The target was a DUF72 domain-containing protein.

Target sequence: MLKFKIGTSGYSYFWNEGKPTPLEWYIRQGFNTVEINATFYRFPMRTWIRAWSKTPEYFDFSIKVHRSITHYAMLSEKAFSLWMKFRERFRAIEDKITFWLFQLPPYFKYNRRNEIIVRRFFDELNLGCKAVVEFRDPRWWAHRDAITDIGIVFCSVDAPGLPRDIVVCSDTVYLRIHGKTTWYSYLYSRDELDEIFGRIIRSNAKVVYVYLNNDHGMLPNGRYLMELAGISRGNPSI

Starting minibinder: RPLTLEELFRRVLEQIDDDDDDDDDDDGRAALNALVEAAFDVLEDLRDRNDDAYYAIRRSLQSAGQDQLLQIFFH

A model of the two together, with the target as the first chain:
Amino acid sequence: MLKFKIGTSGYSYFWNEGKPTPLEWYIRQGFNTVEINATFYRFPMRTWIRAWSKTPEYFDFSIKVHRSITHYAMLSEKAFSLWMKFRERFRAIEDKITFWLFQLPPYFKYNRRNEIIVRRFFDELNLGCKAVVEFRDPRWWAHRDAITDIGIVFCSVDAPGLPRDIVVCSDTVYLRIHGKTTWYSYLYSRDELDEIFGRIIRSNAKVVYVYLNNDHGMLPNGRYLMELAGISRGNPSI
Amino acid sequence: RPLTLEELFRRVLEQIDDDDDDDDDDDGRAALNALVEAAFDVLEDLRDRNDDAYYAIRRSLQSAGQDQLLQIFFH
């Protein structure tokens, strides 16, 4: 049976009416997951953890890892100590966290040194398929087996200038939708989303997480993807 | 005098281009990381003081096709 989760990258945007709270409003739209983006910019506040702990049992989180780990330390040995401090802040809700997203910058290019760094870092973290790594250099796609062989998730993307391959790891697809021809400010047509959905289905994945990161398109495009996946407002498919 | 955001962006891009042979040495990586961190500090301060100006910068980068800067610093 296919598990299908659809959310956005963050939930505090102009399209969120905020009633009774931004998070409750977001969930009421039918989203059954969220990718937390604010944690890229700062470690979580206790008030965030408290709010996230109050979500329904079916609702889960992907946490974007803080930029000091991915952008400043670039998964070096220093990044491991930063990770331990970062992860500890989520102790109270760790059972609601399905993924940790390690997004690397475009200047983290594929080469033998960086491959060794990535494999060593994630081997030490021992997160298994809860670790998701997103690359922004297209050369990594030719070396995806170096990532999937250690049992972590290679993040699939829909974005300008990157391969649009759906990458499956351990029956799991993690897809971020950044905009087809423009980063972020992009509204997908229904035909474009049908094409993406078709590629997901043809991948034969058993677990699919899709996160919309396309600004004004997040809500309308998210609603259409939920229709395609058979997700009803307030009644998640799982 | 402190570098402007425009100067920081330019130096980030120059530092990335200086590594075109991918020598990947620790000094070059440290220099790039310091520039990136400084640019983030300026952007976050701007967002806190003037949310409209922050998003105007993002729109300007989108119009200019500055995909690397967009990928590094936004979302």
């Amino acid at each position: 049976m296919l598990k299908f989760k659809i959310g956005t990258s963050g939930y505090s945007y102009f399209w969120n009416e905020g009633k009774p709270t931004p998070l409750e409003w977001y969930i009421r739209q039918g989203f059954n997951t969220v990718e937390i983006n604010a944690t890229f910019y700062r470690f979580p506040m206790r008030t965030w953890i408290r709010a996230w702990s109050k979500t329904p049992e079916y609702f889960d989180f992907s946490i974007k890892v803080h930029r000091s780990i991915t952008h400043y330390a670039m998964l070096s040995e220093k990044a491991f100590s930063l990770w331990m401090k970062f992860r500890e802040r989520f102790r109270a809700i760790e059972d609601k966290i399905t993924f940790w997203l390690f997004q690397l910058p475009p200047y983290f290019k594929y080469n033998r040194r960086n491959e060794i760094i990535v494999r060593r870092f994630f081997d030490e973290l021992n997160l298994g398929c809860k670790a998701v790594v997103e690359f922004r250099d297209p050369r990594w796609w030719a070396h995806r087996d170096a990532i999937t062989d250690i049992g972590i998730v290679f993040c699939s993307v829909d974005a300008p200038g990157l391969p649009r391959d759906i990458v499956v790891c351990s029956d799991t697809v993690y897809l971020r939708i950044h905009g087809k021809t423009t980063w972020y400010s992009y509204l997908y047509s229904r035909d474009e989303l049908d094409e993406i959905f078709g590629r997901i289905i043809r991948s034969n994945a058993k677990v699919v997480y899709v996160y919309l990161n396309n600004d004004h398109g997040m809500l309308p495009n998210g609603r259409y993807l939920m229709e395609l996946a058979g997700i009803s407002r307030g009644n998640p498919s799982i | 005098r402190p570098l402007t955001l425009e100067e920081l962006f330019r130096r980030v891009l120059e530092q990335i281009d200086d590594d075109d042979d991918d020598d990947d040495d620790d000094d070059g990586r440290a220099a790039l990381n310091a520039l990136v961190e400084a640019a983030f500090d300026v952007l976050e301060d701007l967002r806190d003081r003037n949310d409209d100006a922050y998003y105007a910068i993002r729109r300007s980068l989108q119009s200019a096709g500055q995909d690397q800067l967009l990928q590094i610093f936004f979302h």

All structures and binding effects here were computed, and confirming them would take experiments.

In round 1, the E37D variant was a weaker predicted binder than the starting design, which remained the baseline. Glu37, on binder helix 2, had rested against target Tyr72, whereas the shorter Asp formed a salt bridge with target Arg67. Binder Phe40 also came off Tyr72, and binder Asp24 lost a backbone hydrogen bond to target Arg113. Uncovering the tyrosine may have cost more than the new contacts repaid.

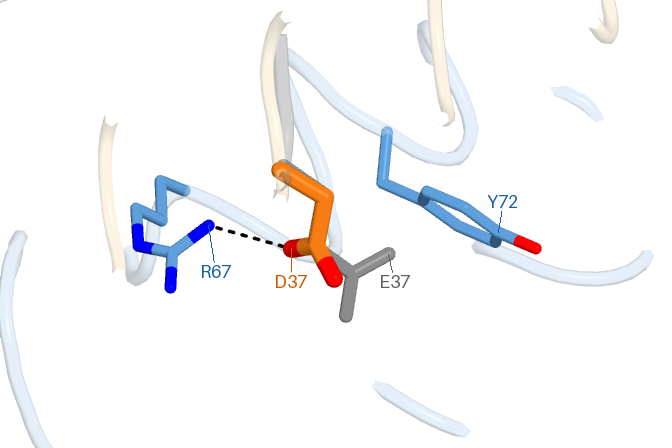
E37D beside target Arg67 and Tyr72, with the old side chain in gray, the new one in orange and target residues in blue. Dashes in these pictures mark polar contacts in a single prediction; the text counts only contacts that most of the models share.

In round 2, with the binder carrying N33V, predicted affinity rose. Asn33 on helix 2 had both touched target Tyr72 and hydrogen-bonded to its backbone. Valine gave up the bond but kept the packing, suggesting that a small hydrophobic group suited this aromatic surface better than an amide. Elsewhere, binder Ile16 gained a backbone hydrogen bond to target Lys109, while Asp24 lost its bond to target Arg113. This became the baseline.

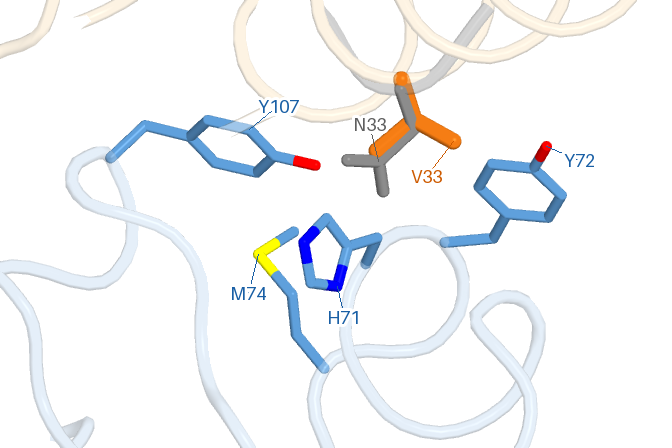
N33V among target His71, Tyr72, Met74 and Tyr107.

Round 3 combined E44W, F74L and H75Y, and modelled binding appeared greatly diminished. On helix 2, Trp44 traded the glutamate's salt bridge with target Arg67 for packing against target Tyr41 and Arg42. At the binder's C-terminus, Leu74 only grazed Tyr41 and lacked the backbone hydrogen bond that Phe74 had made to target Tyr184. Tyr75 left target Asn37 and Tyr41 but bonded to target Arg136 and Asp215. The lost charge pair was a plausible cause, though the three mutations could not be separated, and all were dropped.

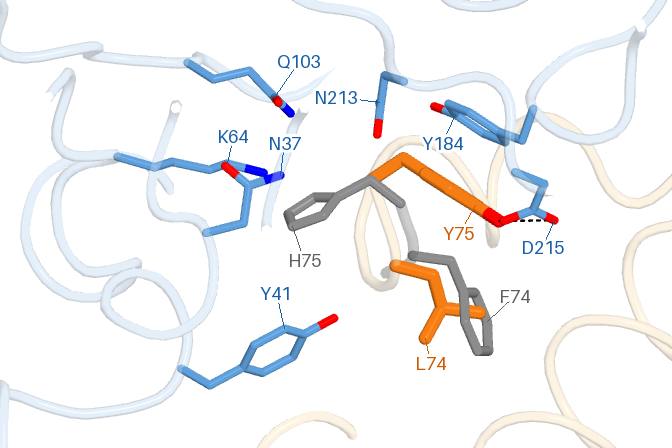
H75Y and F74L with nearby target residues, including Tyr41, Tyr184, Asn213 and Asp215.

In round 4, R29V, E44K and Q62N made predicted binding much weaker. Arg29 on helix 2 had lain against target Met74 and hydrogen-bonded to target Asn114, but valine found no lasting partner. Lys44 lost the salt bridge to target Arg67 and put a positive charge near target Arg42, where repulsion would be expected. On helix 3, Asn62 preserved the glutamine's bond to the backbone of target Trp183. The whole binder shifted, breaking the salt bridge from its Asp26 to target Arg113. No single mutation could be blamed, and none was kept.

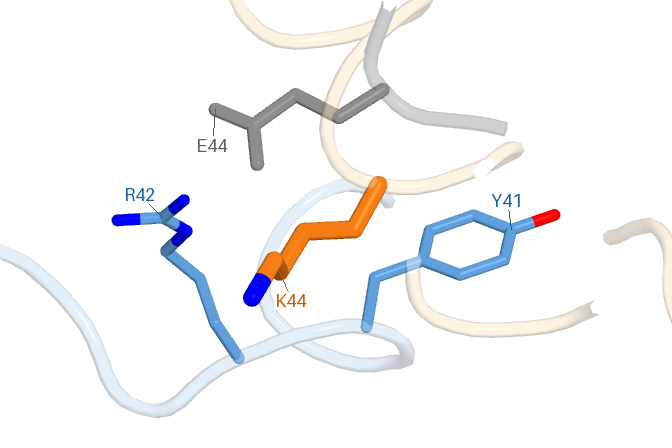
E44K near target Tyr41 and Arg42, with the old binder superimposed on the new pose.

The computed effect of Q15I in round 5 was neutral. Neither glutamine nor isoleucine at this helix 1 position made a persistent contact with the target, so the added hydrophobic surface presumably had nothing there to bury against. The baseline kept Gln15.

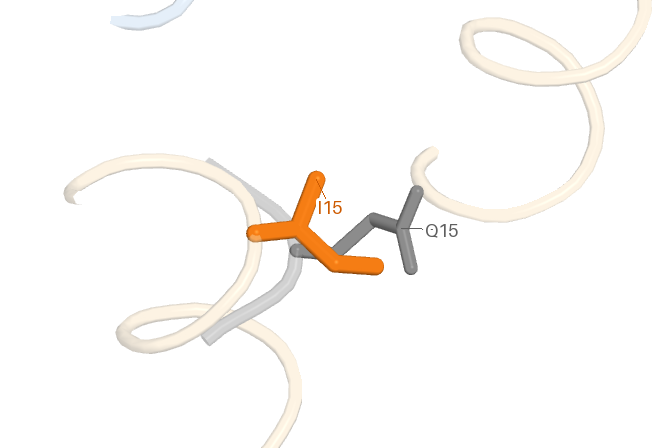
Q15I, with no target residue close enough to draw.

Round 6's F40Y variant was predicted to bind about as well as the baseline and was not retained. Binder Phe40, on helix 2, sat among target Phe40, Arg67, His71 and Tyr72. Tyrosine held all of these except His71. The shared aromatic ring probably did the useful work, with the hydroxyl adding no evident benefit.

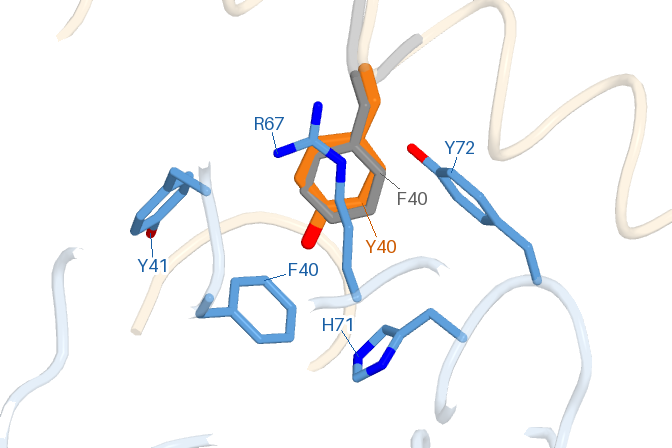
F40Y among target Phe40, Tyr41, Arg67, His71 and Tyr72.

When the binder carried E37D again in round 7, now alongside Val33, predicted affinity held steady. This time Asp37 stayed against target Tyr72 and hydrogen-bonded to it, and binder Phe40 kept its own contact with that ring. The contrast with round 1 suggested that the cost of shortening this side chain depended on its neighbours. Glu37 stayed.

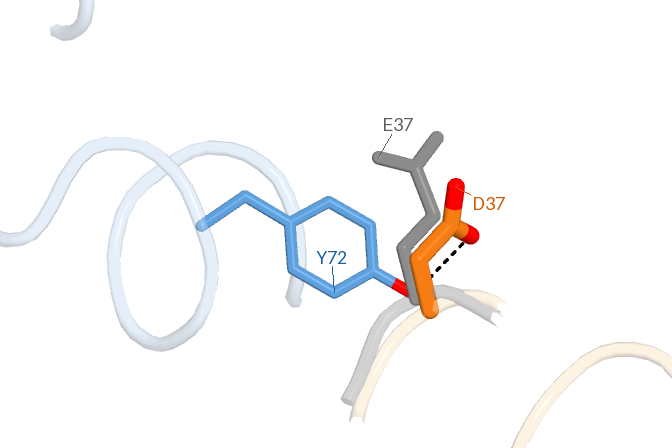
E37D next to target Tyr72.

With E37I present in round 8, modelled binding appeared unaffected. Isoleucine leaned on target Tyr72 just as glutamate had, which implied that the contact relied on the side chain's carbons more than on its charge. The baseline did not change.

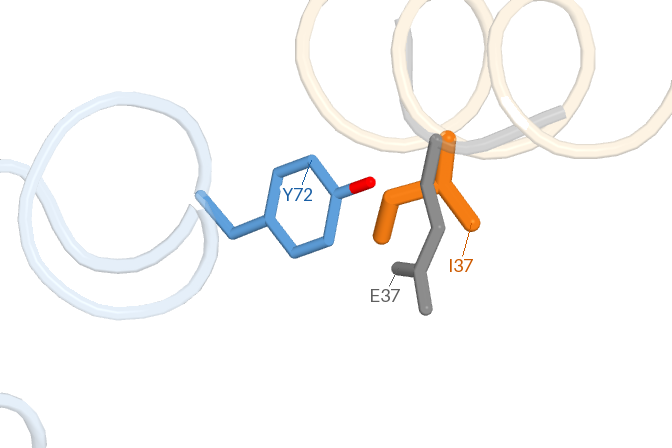
E37I next to target Tyr72.

In round 9, D23H made no real difference to predicted binding and was set aside. Asp23, in the binder's acidic loop, had touched target Arg113 and made a backbone hydrogen bond to it. Histidine let go, but neighbouring Asp24 picked up bonds to target Asn111 and Arg113, perhaps making up the loss.

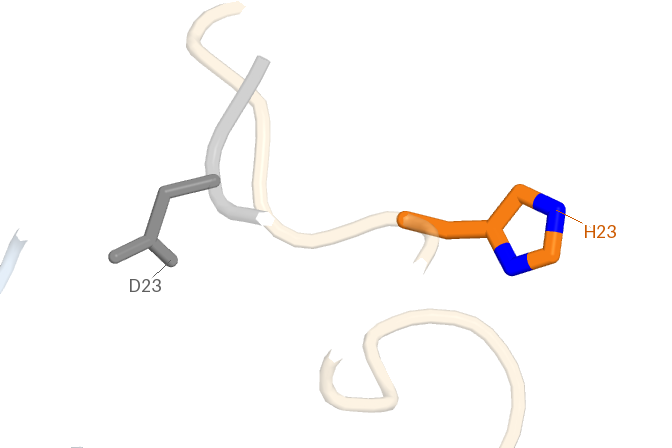
D23H, with the old binder superimposed on the new pose and no target residue near enough to show.

The predicted effect of I72Q in round 10 was strongly negative, so Ile72 stayed. This helix 4 residue packed against target Pro106 and Tyr107. Glutamine reached the same pair, but burying an amide against those rings likely meant shedding water without good hydrogen bonds in return. Binder Ile16 also lost its hold on target Tyr107 and Lys109. Touching the same residues evidently did not make the two side chains interchangeable.

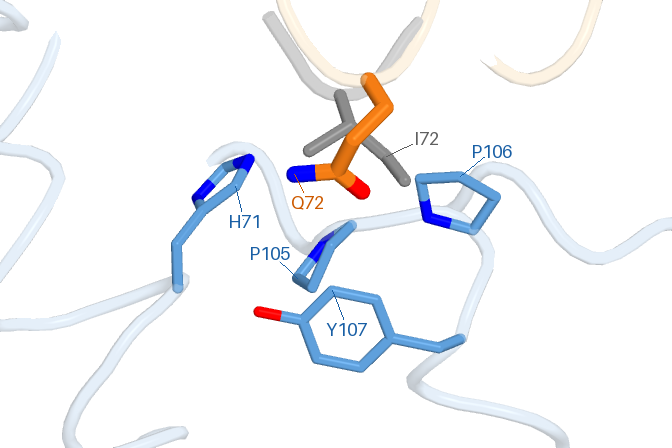
I72Q beside target His71, Pro105, Pro106 and Tyr107.

In round 11, the variant with E6D, E44D and H75G was a stronger predicted binder than the baseline. Position 6 on helix 1 had no stable target contact before or after, and Asp44 preserved the salt bridge to target Arg67. His75 had rested against target Asn37, Tyr41 and Tyr184, whereas Gly75 made backbone hydrogen bonds to target Arg136 and Tyr184.

Nearby, binder Leu70 gained packing on Tyr184 and binder Gln71 gained a hydrogen bond to Arg136, although Phe74 lost its backbone bond to Tyr184. Glycine's small size and flexibility may have let the binder's tail settle more comfortably, but none of these mutations was tested alone. All three joined N33V in the new baseline.

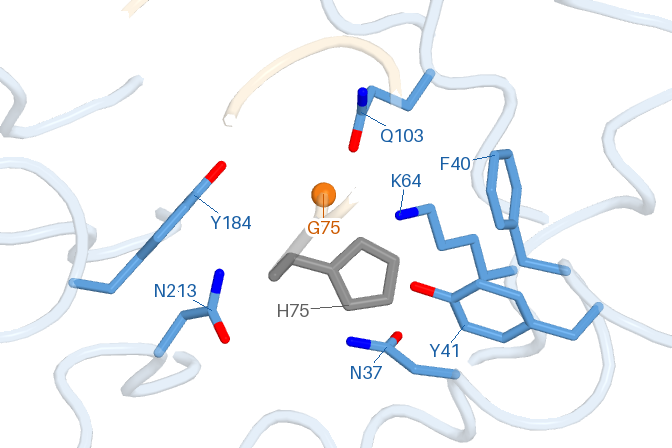
H75G with surrounding target residues, including Asn37, Tyr41 and Tyr184.

With the binder carrying R29Q, E37K and I57V in round 12, expected affinity stayed level. Gln29 lay against target Met74 as arginine had, and Lys37 took over the glutamate's contact with target Tyr72. Position 57 on helix 3 engaged the target in neither form. The helix 2 packing seemed to tolerate both charge changes, but the set was not carried forward.

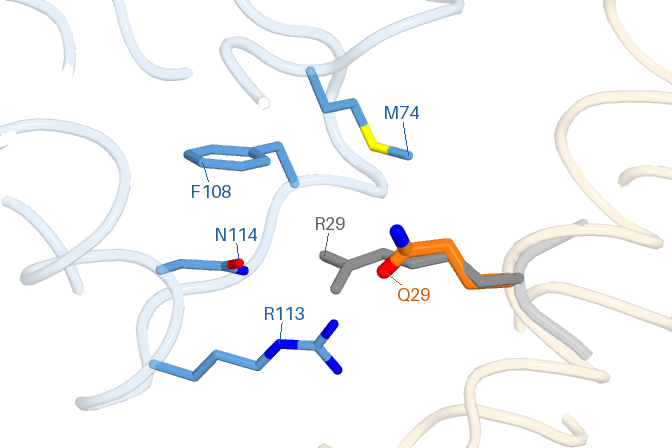
R29Q near target Met74, Phe108, Arg113 and Asn114.

In the presence of E37K alone, in round 13, computed binding appeared unchanged. Lysine again packed against target Tyr72, while binder Phe40 slipped off target His71 and binder Asp21 gained a salt bridge to target Arg139. That even a charge reversal was tolerated reinforced the idea that charge mattered little at position 37. The baseline stood.

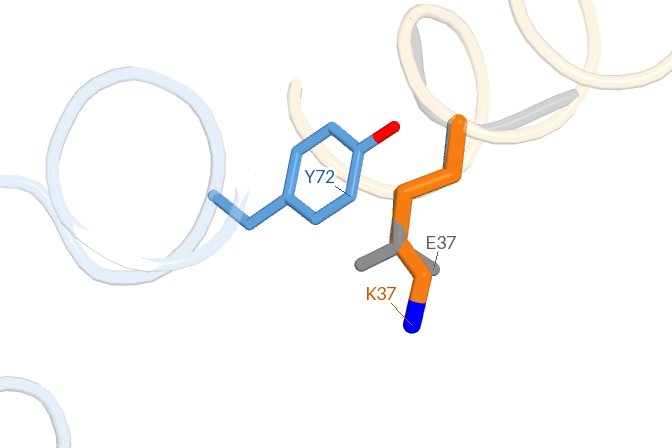
E37K next to target Tyr72.

In round 14, Q71F made predicted binding weaker and was discarded. Gln71 on helix 4 had nestled among target Pro106, Arg136 and Trp183 while hydrogen-bonding to the arginine. Phenylalanine kept those neighbours but lost the bond, and binder Asp67 came away from Trp183. The missing polar partner, the rigid bulk of the ring, or both could have been responsible.

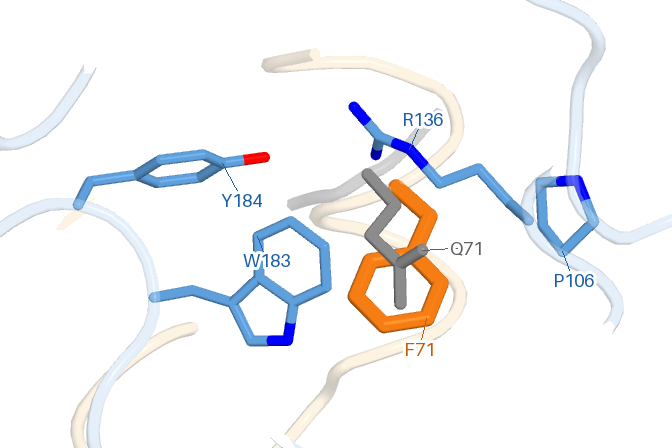
Q71F among target Pro106, Arg136, Trp183 and Tyr184.

The joint effect of E37M, R47L and Q68R in round 15 was predicted to be strongly negative. In the baseline, Glu37 rested on target Tyr72, while Arg47 on helix 2 and Gln68 on helix 4 merely brushed target Tyr41 and Pro106, respectively. The variant could not be placed reliably on the target, so there were no new contacts to explain the drop. None of the mutations was kept.

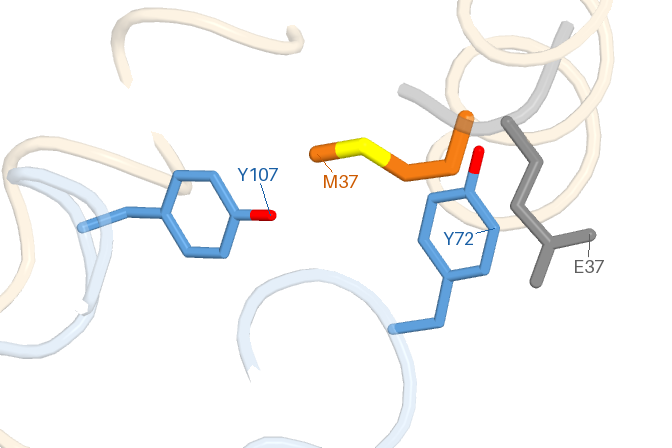
E37M near target Tyr72 and Tyr107, with the variant superimposed on the earlier design's pose.

Round 16's N50D variant was an equivalent binder to the baseline by prediction, and it was not adopted. Neither asparagine nor aspartate at this loop position held on to the target, which probably explained why the extra negative charge mattered so little.

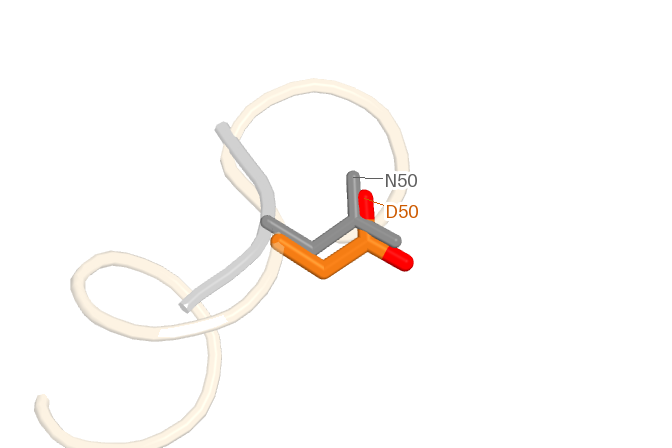
N50D, with no target residue within drawing range.

When the binder carried N50D, Q71M and G75N in round 17, predicted affinity held steady, leaving the baseline in place. Asp50 again had no stable partner. Met71 packed against target Pro106, Arg136 and Trp183 and, unlike Phe71, made a backbone hydrogen bond to Arg136. Asn75 kept the glycine's backbone bond to Arg136, lost the one to target Tyr184, and added hydrogen bonds to target Ser9, Lys64, Arg176 and Asn213. Those extra bonds may only have repaid the cost of stripping water from the polar groups.

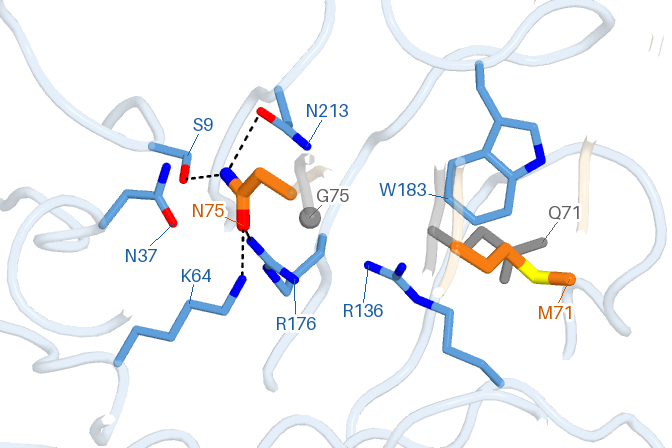
G75N and Q71M with target residues including Ser9, Lys64, Arg136, Arg176, Trp183 and Asn213.

The best design overall came from round 11. It carried E6D, N33V, E44D and H75G, and was predicted to bind far better than the starting minibinder.

Final sequence: RPLTLDELFRRVLEQIDDDDDDDDDDDGRAALVALVEAAFDVLDDLRDRNDDAYYAIRRSLQSAGQDQLLQIFFG

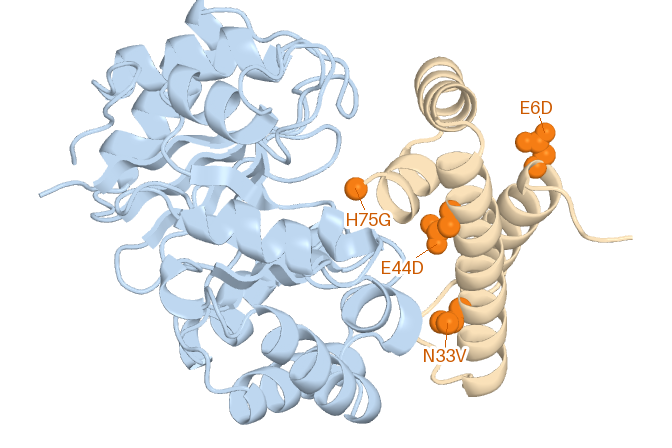
The final complex, with the target in pale blue, the binder in pale orange and the side chains changed from the start as orange spheres.

For this target, the predictions favored hydrophobic cover over two patches. Binder Ile16, Leu32, Val36 and Ile72 gathered on target Tyr107, with Ile72 also covering target Pro106. Around target Tyr72, they favored valine over asparagine at binder position 33 and accepted either Phe or Tyr at 40. Once Val33 was present, position 37 tolerated acidic, basic or branched hydrophobic side chains, all of which stayed against that tyrosine.

Around those patches, the favored design paired opposite charges: binder Asp44 with target Arg67, binder Asp26 with target Arg113, and binder Arg58 with target Asp215, though no pair was tested in isolation. Binder Gln62, Asp67 and Leu70 engaged the target's Trp183 and Tyr184 loop. Position 71 did best with a flexible side chain that left room for a hydrogen bond to target Arg136, and the best-predicted designs ended in a small residue, Gly or Asn, at 75.

The predictions argued against a polar residue at binder position 72 or a bulky ring at 71. Less certainly, since they came in combinations, they also disfavored removing the acid at 44 and introducing E37M, R47L and Q68R together. Single mutations away from the interface brought no predicted gain, and extra hydrogen bonds did not guarantee one.